The target is large ribosomal subunit protein eL20.

Target sequence: MQAYRVLGSFPNGKNIQEFTMDVVASDEADARHRVESNFGSRHRVSRRFVNIASIEVIDPSDSKEPKVISAFRGDTSPSAAVATESSAASEEE

Starting minibinder sequence: NHHKSSLSPREALGYLIEDLEELREMVEEVLEERRRGELRRSEKFIRYFFRNRVRFIRRHMERHGFSEEVRRRVERLFRRYRYLLFGQ

Computed backbone of the complex, before any changes:
Amino acid sequence: MQAYRVLGSFPNGKNIQEFTMDVVASDEADARHRVESNFGSRHRVSRRFVNIASIEVIDPSDSKEPKVISAFRGDTSPSAAVATESSAASEEE
Amino acid sequence: NHHKSSLSPREALGYLIEDLEELREMVEEVLEERRRGELRRSEKFIRYFFRNRVRFIRRHMERHGFSEEVRRRVERLFRRYRYLLFGQ
Repeated sequence: MQAYRVLGSFPNGKNIQEFTMDVVASDEADARHRVESNFGSRHRVSRRFVNIASIEVIDPSDSKEPKVISAFRGDTSPSAAVATESSAASEEE
Repeated sequence: NHHKSSLSPREALGYLIEDLEELREMVEEVLEERRRGELRRSEKFIRYFFRNRVRFIRRHMERHGFSEEVRRRVERLFRRYRYLLFGQ
């Protein structure tokens, strides 16, 4: 599982509206399908109207998307990081 | 990046089939809308959308090593749909 940043567009009236969406997925095709399914149907836009321009793997820490943050949050605790270094250096228990 | 994550062969096939089914549905929808005089998308948008879908399906097949036989059958579908949509 990796974090992907998907850029695309869809028609909104006479204009083309652009979007950026970050998702957690196992592959580029998986990421594209997740964006198309969730974004298009939720926004009254059929998957057949969502144009995907690019899909790139990103560092999860560069994302503000709650689902991405939640999926990778287990290793961001300052206390856990400090405790890990202490355990590696010395363990008296 | 191009090789970092992989689907199982079964999953990769599933996405290919799904993508082709959606492409077929789009073609049918456009043809039906034209028949009723109710086309909702511009011809330029349809052409751009079709081109991008074909590009991603081709990349998916290349990334997951689909056989030449499968690739030829898919390319035949692309030519048929392109003809139905654009008369080419």

All structures and binding changes here are computational predictions, not measurements.

## Tyrosine 48 to threonine

The mutant with binder tyrosine 48 changed to threonine has far lower predicted affinity than the starting design, our first baseline. Tyr48, in helix 2, only grazes target Asn51, and the mutant cannot be placed reliably on the target. So slight a contact does not explain the loss, though threonine's poor fit in helices may contribute.

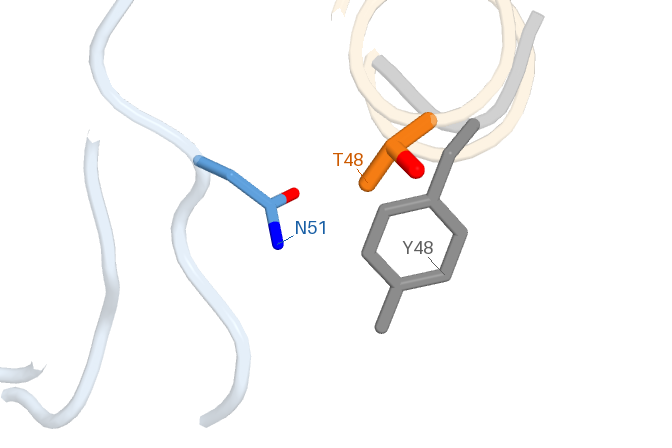
Tyrosine 48 to threonine near target Asn51, with the mutant overlaid on the baseline pose, the old side chain gray, the new one orange and the target blue. Throughout, dashed lines are the polar contacts of just the one model drawn; the discussion ignores those that don't recur across predictions.

## Arginine 53 to asparagine

As far as predicted binding goes, arginine 53 to asparagine is highly detrimental. In binder helix 2, Arg53 forms a salt bridge with target Glu36, despite lying near the positive target Arg32. The mutant has no dependable bound model, but a short, neutral asparagine probably lacks both the reach and the charge to replace that bridge. Arg53 stays.

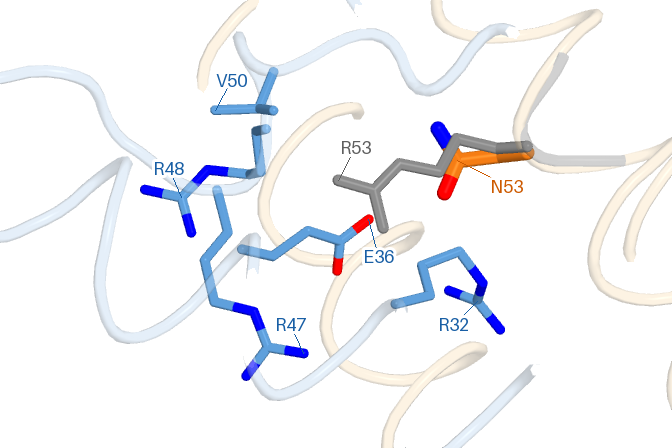
Arginine 53 to asparagine, overlaid on the baseline pose, with target Arg32, Glu36, Arg47, Arg48 and Val50.

## Tyrosine 48 to glutamate

Consider tyrosine 48 to glutamate, which is predicted to improve binding greatly. Like the tyrosine, this helix 2 glutamate only brushes target Asn51, so the contacts do not account for the gain. Glutamate suits a helix better than threonine and might offset nearby positive charges on the binder, though that is an inference. This mutant becomes the baseline.

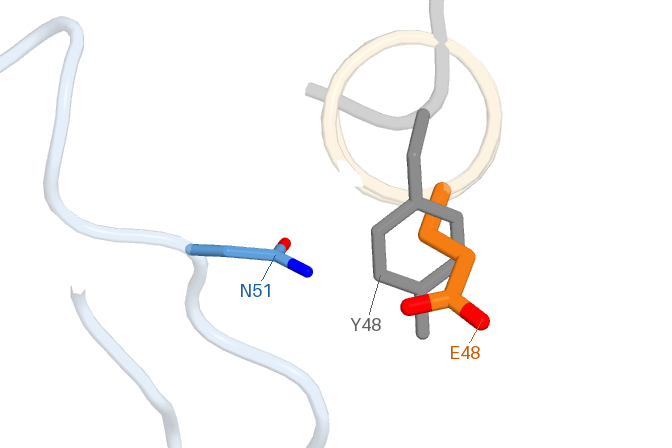
Tyrosine 48 to glutamate beside target Asn51.

## Phenylalanine 45 to tyrosine

Swapped into the baseline, the phenylalanine 45 to tyrosine substitution hardly alters modelled binding. Phe45, in binder helix 2, rests against target Pro11, Ile16, Phe49 and Asn51. Tyrosine keeps most of that packing and hydrogen bonds to the backbone of target Ser9 and Phe49. Elsewhere, binder Asp19 gains a hydrogen bond to target His33, while binder Met26 leaves target Arg48. The new bonds may only repay the cost of taking polar groups out of water. Phe45 is retained.

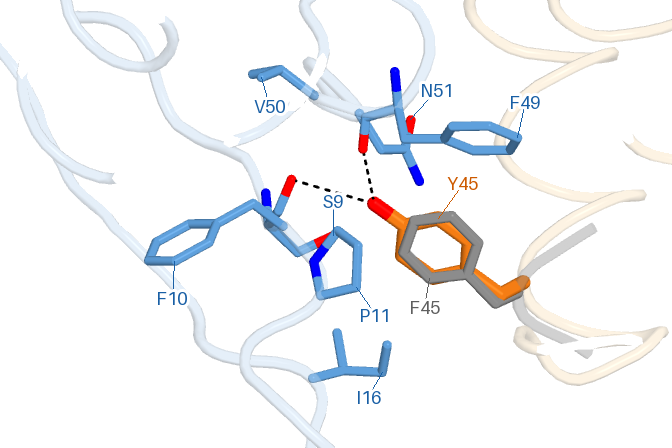
Phenylalanine 45 to tyrosine among target Ser9, Pro11, Ile16, Phe49 and Asn51.

## Arginine 41 to tyrosine

The arginine 41 to tyrosine mutant has higher predicted affinity than the baseline. From the loop between the binder's helices, Arg41 hydrogen bonds to the backbone of target Arg48 and leans on target Phe49. Tyrosine gives up the bond but covers both target Pro11 and Phe49, a nonpolar patch that plausibly prefers a ring to a charge.

Binder Met26 and Glu29 also meet target Phe49 as binder Arg40 leaves it. Binder Asp19 gains a hydrogen bond to target His33, and binder Glu25 loses its salt bridge to target Arg48. Tyr41 joins Glu48 in the baseline.

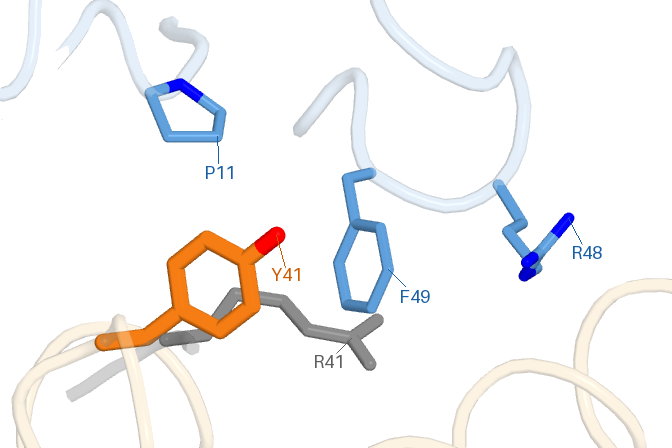
Arginine 41 to tyrosine with target Pro11, Arg48 and Phe49.

## Asparagine 52 to leucine

For computed binding to the target, asparagine 52 to leucine is strongly detrimental. Asn52, in binder helix 2, hydrogen bonds to target Asn51 and sits against target Ile52. Leucine contacts target Asn51 and Ala53 but cannot make that bond, a likely reason for the drop. Binder His60 and His64 also lose their respective contacts with target Ala29 and Asp27, although binder Glu25 regains its salt bridge to target Arg48. The baseline is unchanged.

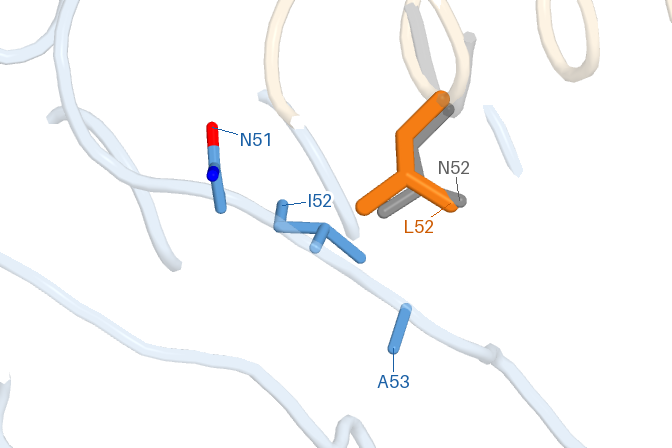
Asparagine 52 to leucine alongside target Asn51, Ile52 and Ala53.

## Arginine 59 to methionine

Take arginine 59 to methionine, which is expected to worsen binding. Arg59 reaches from binder helix 2 to form a salt bridge with target Glu28, whereas methionine makes only glancing contact there. Both side chains are long and flexible, which suggests that the positive charge is what matters. The baseline keeps Arg59.

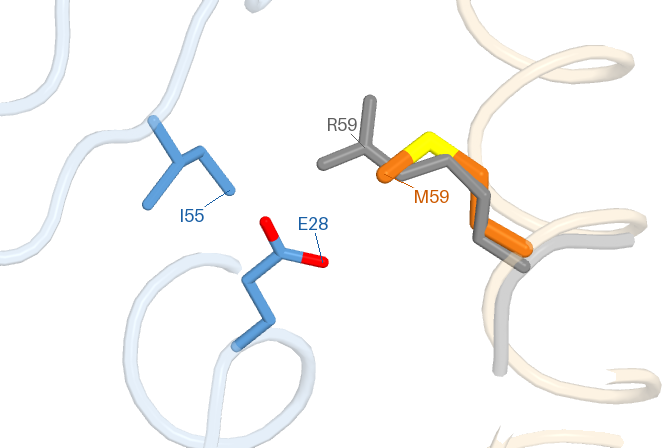
Arginine 59 to methionine with target Glu28 and Ile55.

## Asparagine 52 to isoleucine

Introduced into the baseline, asparagine 52 to isoleucine severely impairs predicted binding. No trustworthy bound arrangement emerges, so the new contacts are unknown. Like leucine, isoleucine lacks the amide with which binder Asn52 can hydrogen bond to target Asn51. Together the two mutants suggest that this target strand needs a polar partner, and Asn52 stays.

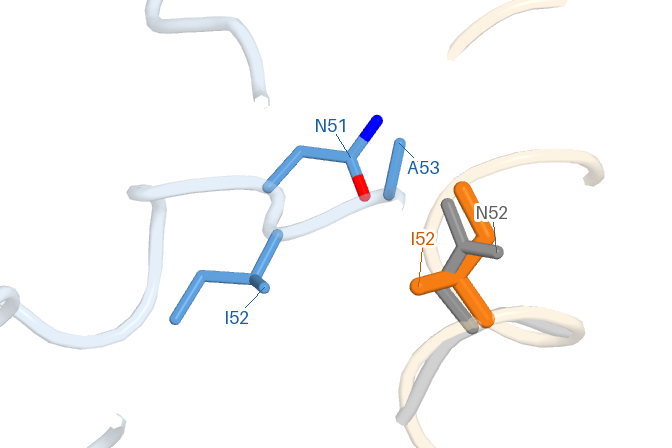
Asparagine 52 to isoleucine, overlaid on the baseline pose, with target Asn51, Ile52 and Ala53.

## Tyrosine 41 to phenylalanine

The tyrosine 41 to phenylalanine mutant is similar to the baseline in predicted affinity. Either ring at this binder loop position lies against target Pro11 and Phe49. The hydroxyl therefore seems dispensable, with the nonpolar surface doing the work. Tyr41 is kept.

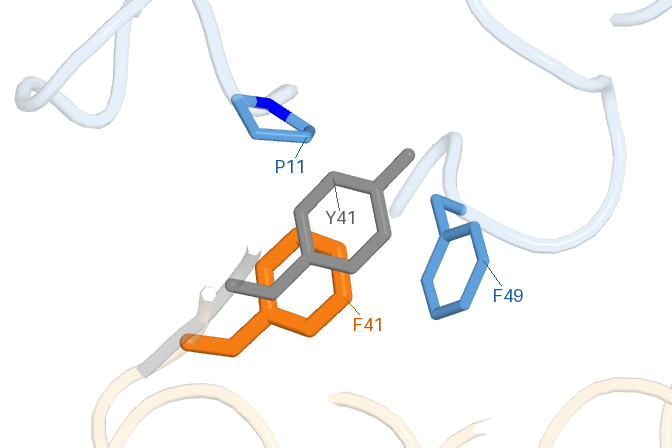
Tyrosine 41 to phenylalanine with target Pro11 and Phe49.

## Serine 5 to histidine

As far as modelled binding goes, serine 5 to histidine is neutral. Ser5, in the binder's N-terminal loop, just skims target Asp27, and histidine makes similarly faint contact with target Met1 and Ser26. The position appears too peripheral for either side chain to contribute much, and the substitution is not carried forward.

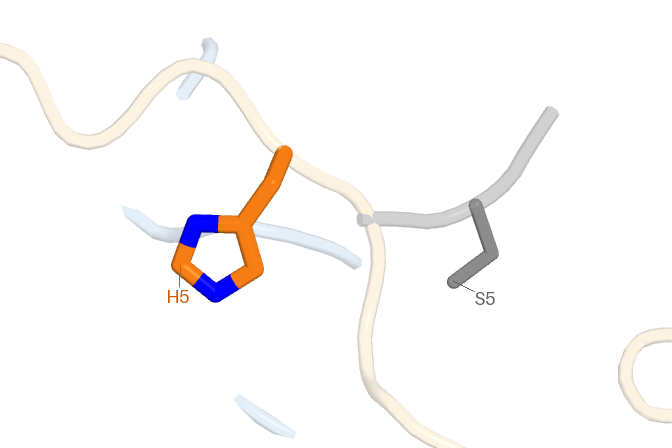
Serine 5 to histidine, with the baseline binder overlaid on the mutant's pose and no target residue near enough to draw.

## Glutamate 11 to tryptophan

Consider glutamate 11 to tryptophan, which is predicted to worsen binding sharply. Glu11, in binder helix 1, has no consistent contact with the target. Tryptophan settles against target Asp27, while binder Leu7 loses its contact with that residue and binder Asp19 comes close to the like-charged target Glu36. The bulky ring may displace Leu7, so an added contact can cost more than it brings. Glu11 remains.

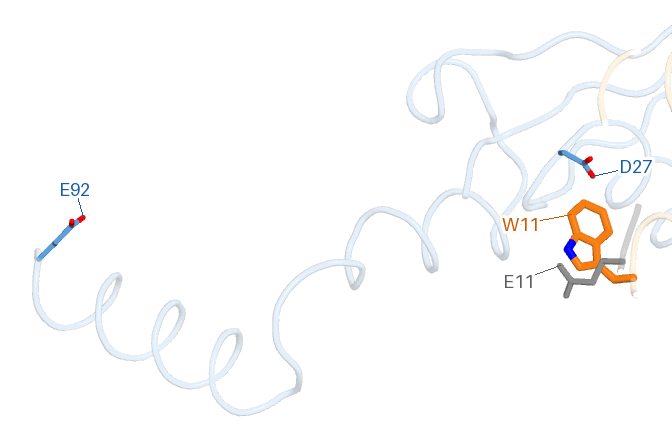
Glutamate 11 to tryptophan with target Asp27 and Glu92.

## Arginine 55 to lysine

Placed in the baseline, arginine 55 to lysine leaves computed binding about the same. Both side chains donate a hydrogen bond from binder helix 2 to the backbone of target Ala53. A long, positive donor of either kind seems adequate for this strand, and the baseline keeps Arg55.

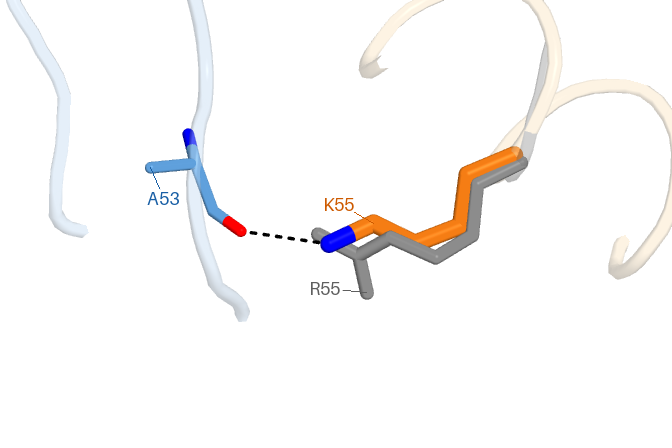
Arginine 55 to lysine beside target Ala53.

## Leucine 7 to tyrosine

The leucine 7 to tyrosine mutant has much lower predicted affinity than the baseline. Leu7, in the binder's N-terminal loop, nestles against target Asp27. The mutant's placement on the target is uncertain, but the larger, stiffer ring may not fit here. That would agree with the tryptophan mutant at binder position 11, which also puts bulk near target Asp27. Leu7 is retained.

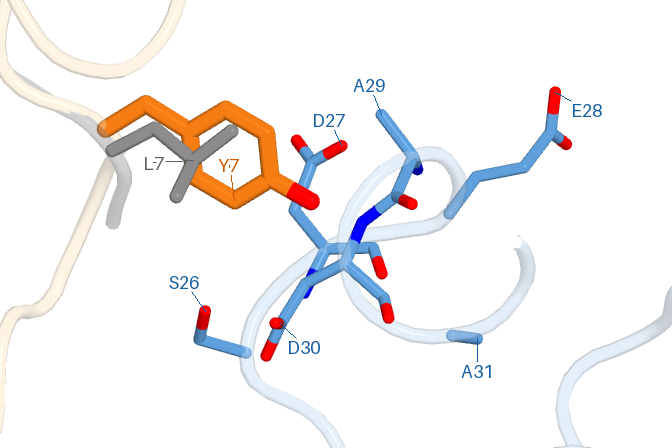
Leucine 7 to tyrosine, overlaid on the baseline pose, with target Ser26 through Ala31.

## Tyrosine 41 to leucine

In terms of predicted binding, tyrosine 41 to leucine is neutral. Leucine reaches from the binder loop to target Pro11 and Phe49, just as tyrosine and phenylalanine do. With all three performing alike and arginine trailing tyrosine, the patch seems to want hydrophobic contact, aromatic or not. Tyr41 stays.

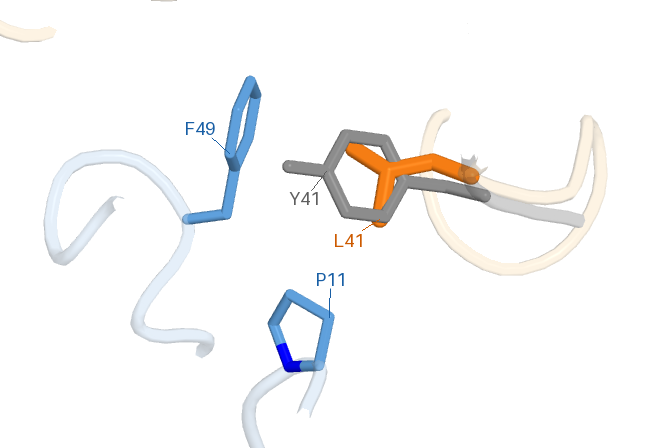
Tyrosine 41 to leucine with target Pro11 and Phe49.

## Phenylalanine 56 to histidine

Take phenylalanine 56 to histidine, which is expected to weaken binding greatly. Phe56, in binder helix 2, lies between Glu28 and Arg32 of a target helix and Ile52, Ala53, Ser54 and Ile55 of a target strand. The mutant yields no reliable complex. Histidine is smaller and more polar, and probably cannot replace phenylalanine as a hydrophobic anchor. The baseline keeps Phe56.

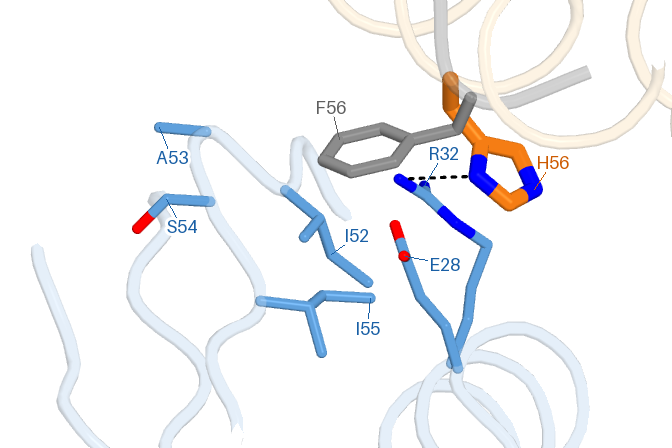
Phenylalanine 56 to histidine among target Glu28, Arg32 and Ile52 through Ile55.

## Phenylalanine 49 to valine

Swapped into the baseline, the binder's phenylalanine 49 to valine substitution boosts predicted binding. The helix 2 phenylalanine touches target Arg48, Phe49, Val50 and Asn51, of which valine keeps only Asn51. However, binder Arg53, one turn along, now lies against target Arg48, hydrogen bonds to its backbone and is no longer close to the like-charged target Arg32. The smaller side chain may give its neighbor room to sit better. Val49 joins Tyr41 and Glu48 in the baseline.

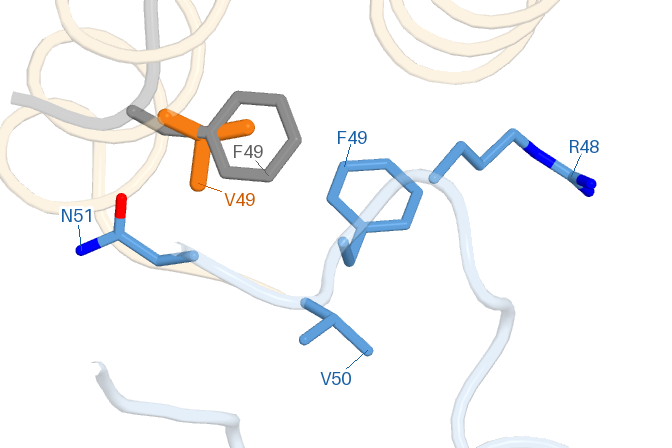
Binder phenylalanine 49 to valine with target Arg48, Phe49, Val50 and Asn51.

## Glutamate 22 to leucine

The glutamate 22 to leucine mutant has about the same computed affinity as the baseline. Glu22, in binder helix 1, forms a salt bridge with target Arg47 but sits near the negative target Glu36. Leucine trades both attraction and repulsion for packing against target Arg47 and Arg48. Meanwhile, binder Arg53 loses its bridge to target Glu36 and gains a hydrogen bond to the backbone of target Val50. These effects appear to cancel, and Glu22 stays.

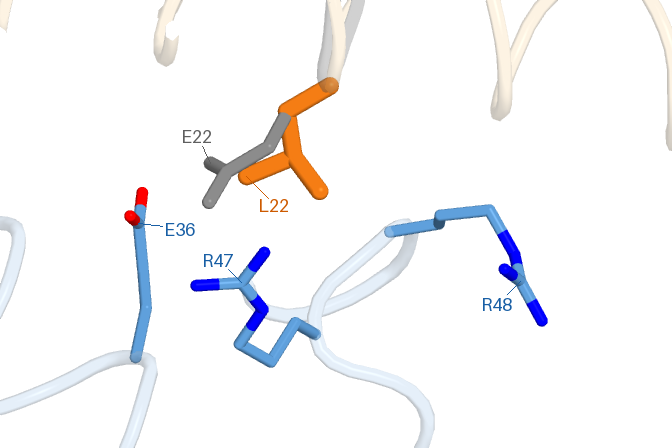
Glutamate 22 to leucine near target Glu36, Arg47 and Arg48, with the baseline binder overlaid on the mutant's pose.

## Phenylalanine 45 to asparagine

As far as predicted binding goes, phenylalanine 45 to asparagine is detrimental. The helix 2 ring spans target Pro11, Ile16, Phe49 and Asn51, whereas asparagine scarcely reaches target Pro11 and Phe49. Binder Val49 picks up contact with target Phe49, and binder Glu22 is no longer near target Glu36, but these shifts apparently do not compensate. Since tyrosine is tolerated here, the lost ring surface is the likely cause. Phe45 is kept.

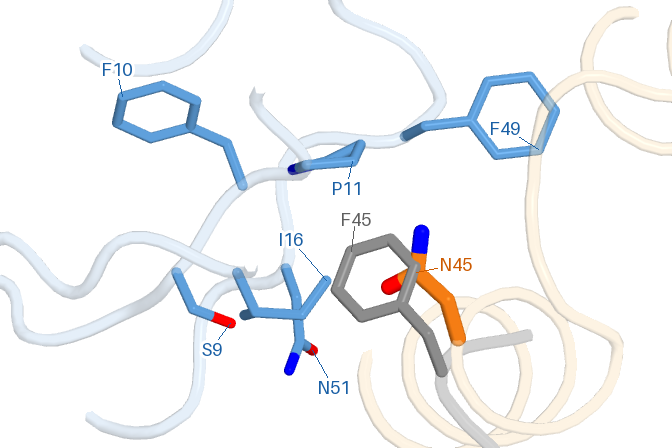
Phenylalanine 45 to asparagine among target Pro11, Ile16, Phe49 and Asn51.

## The resulting design and the target's preferences

The best design combines arginine 41 to tyrosine, tyrosine 48 to glutamate and phenylalanine 49 to valine. It is predicted to bind far better than the start, and its interface is modelled with confidence.

Final sequence: NHHKSSLSPREALGYLIEDLEELREMVEEVLEERRRGELRYSEKFIREVFRNRVRFIRRHMERHGFSEEVRRRVERLFRRYRYLLFGQ

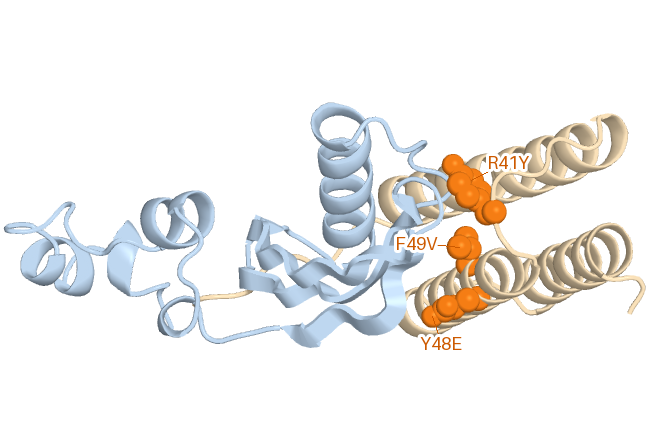
The whole final complex, with the target pale blue, the binder pale orange and the side chains that differ from the start as orange spheres.

The predictions favor hydrophobic side chains at two sites. Binder Phe56 fills the space between the target's helix and strand. Around target Pro11 and Phe49, binder position 45 does best with an aromatic ring, and position 41 with tyrosine, phenylalanine or leucine.

Along binder helix 2, they favor Asn52 as a hydrogen-bonding partner for target Asn51, and glutamate at 48, which also bonds to that residue in the final model. Binder Arg53 and Arg59 supply positive charge opposite target Glu36 and Glu28, and a compact valine at binder position 49 seems to leave Arg53 room. Binder helix 1 adds contacts through Tyr15, Glu18, Asp19, Met26 and Glu29, although their importance is untested. Binder positions 5, 22 and 55 tolerate the substitutions tried.

In the binder, the predictions argue against bulky aromatics at 7 and 11, threonine at 48, branched hydrophobic residues at 52, smaller polar residues at 45 and 56, and removing the positive charge at 53 or 59.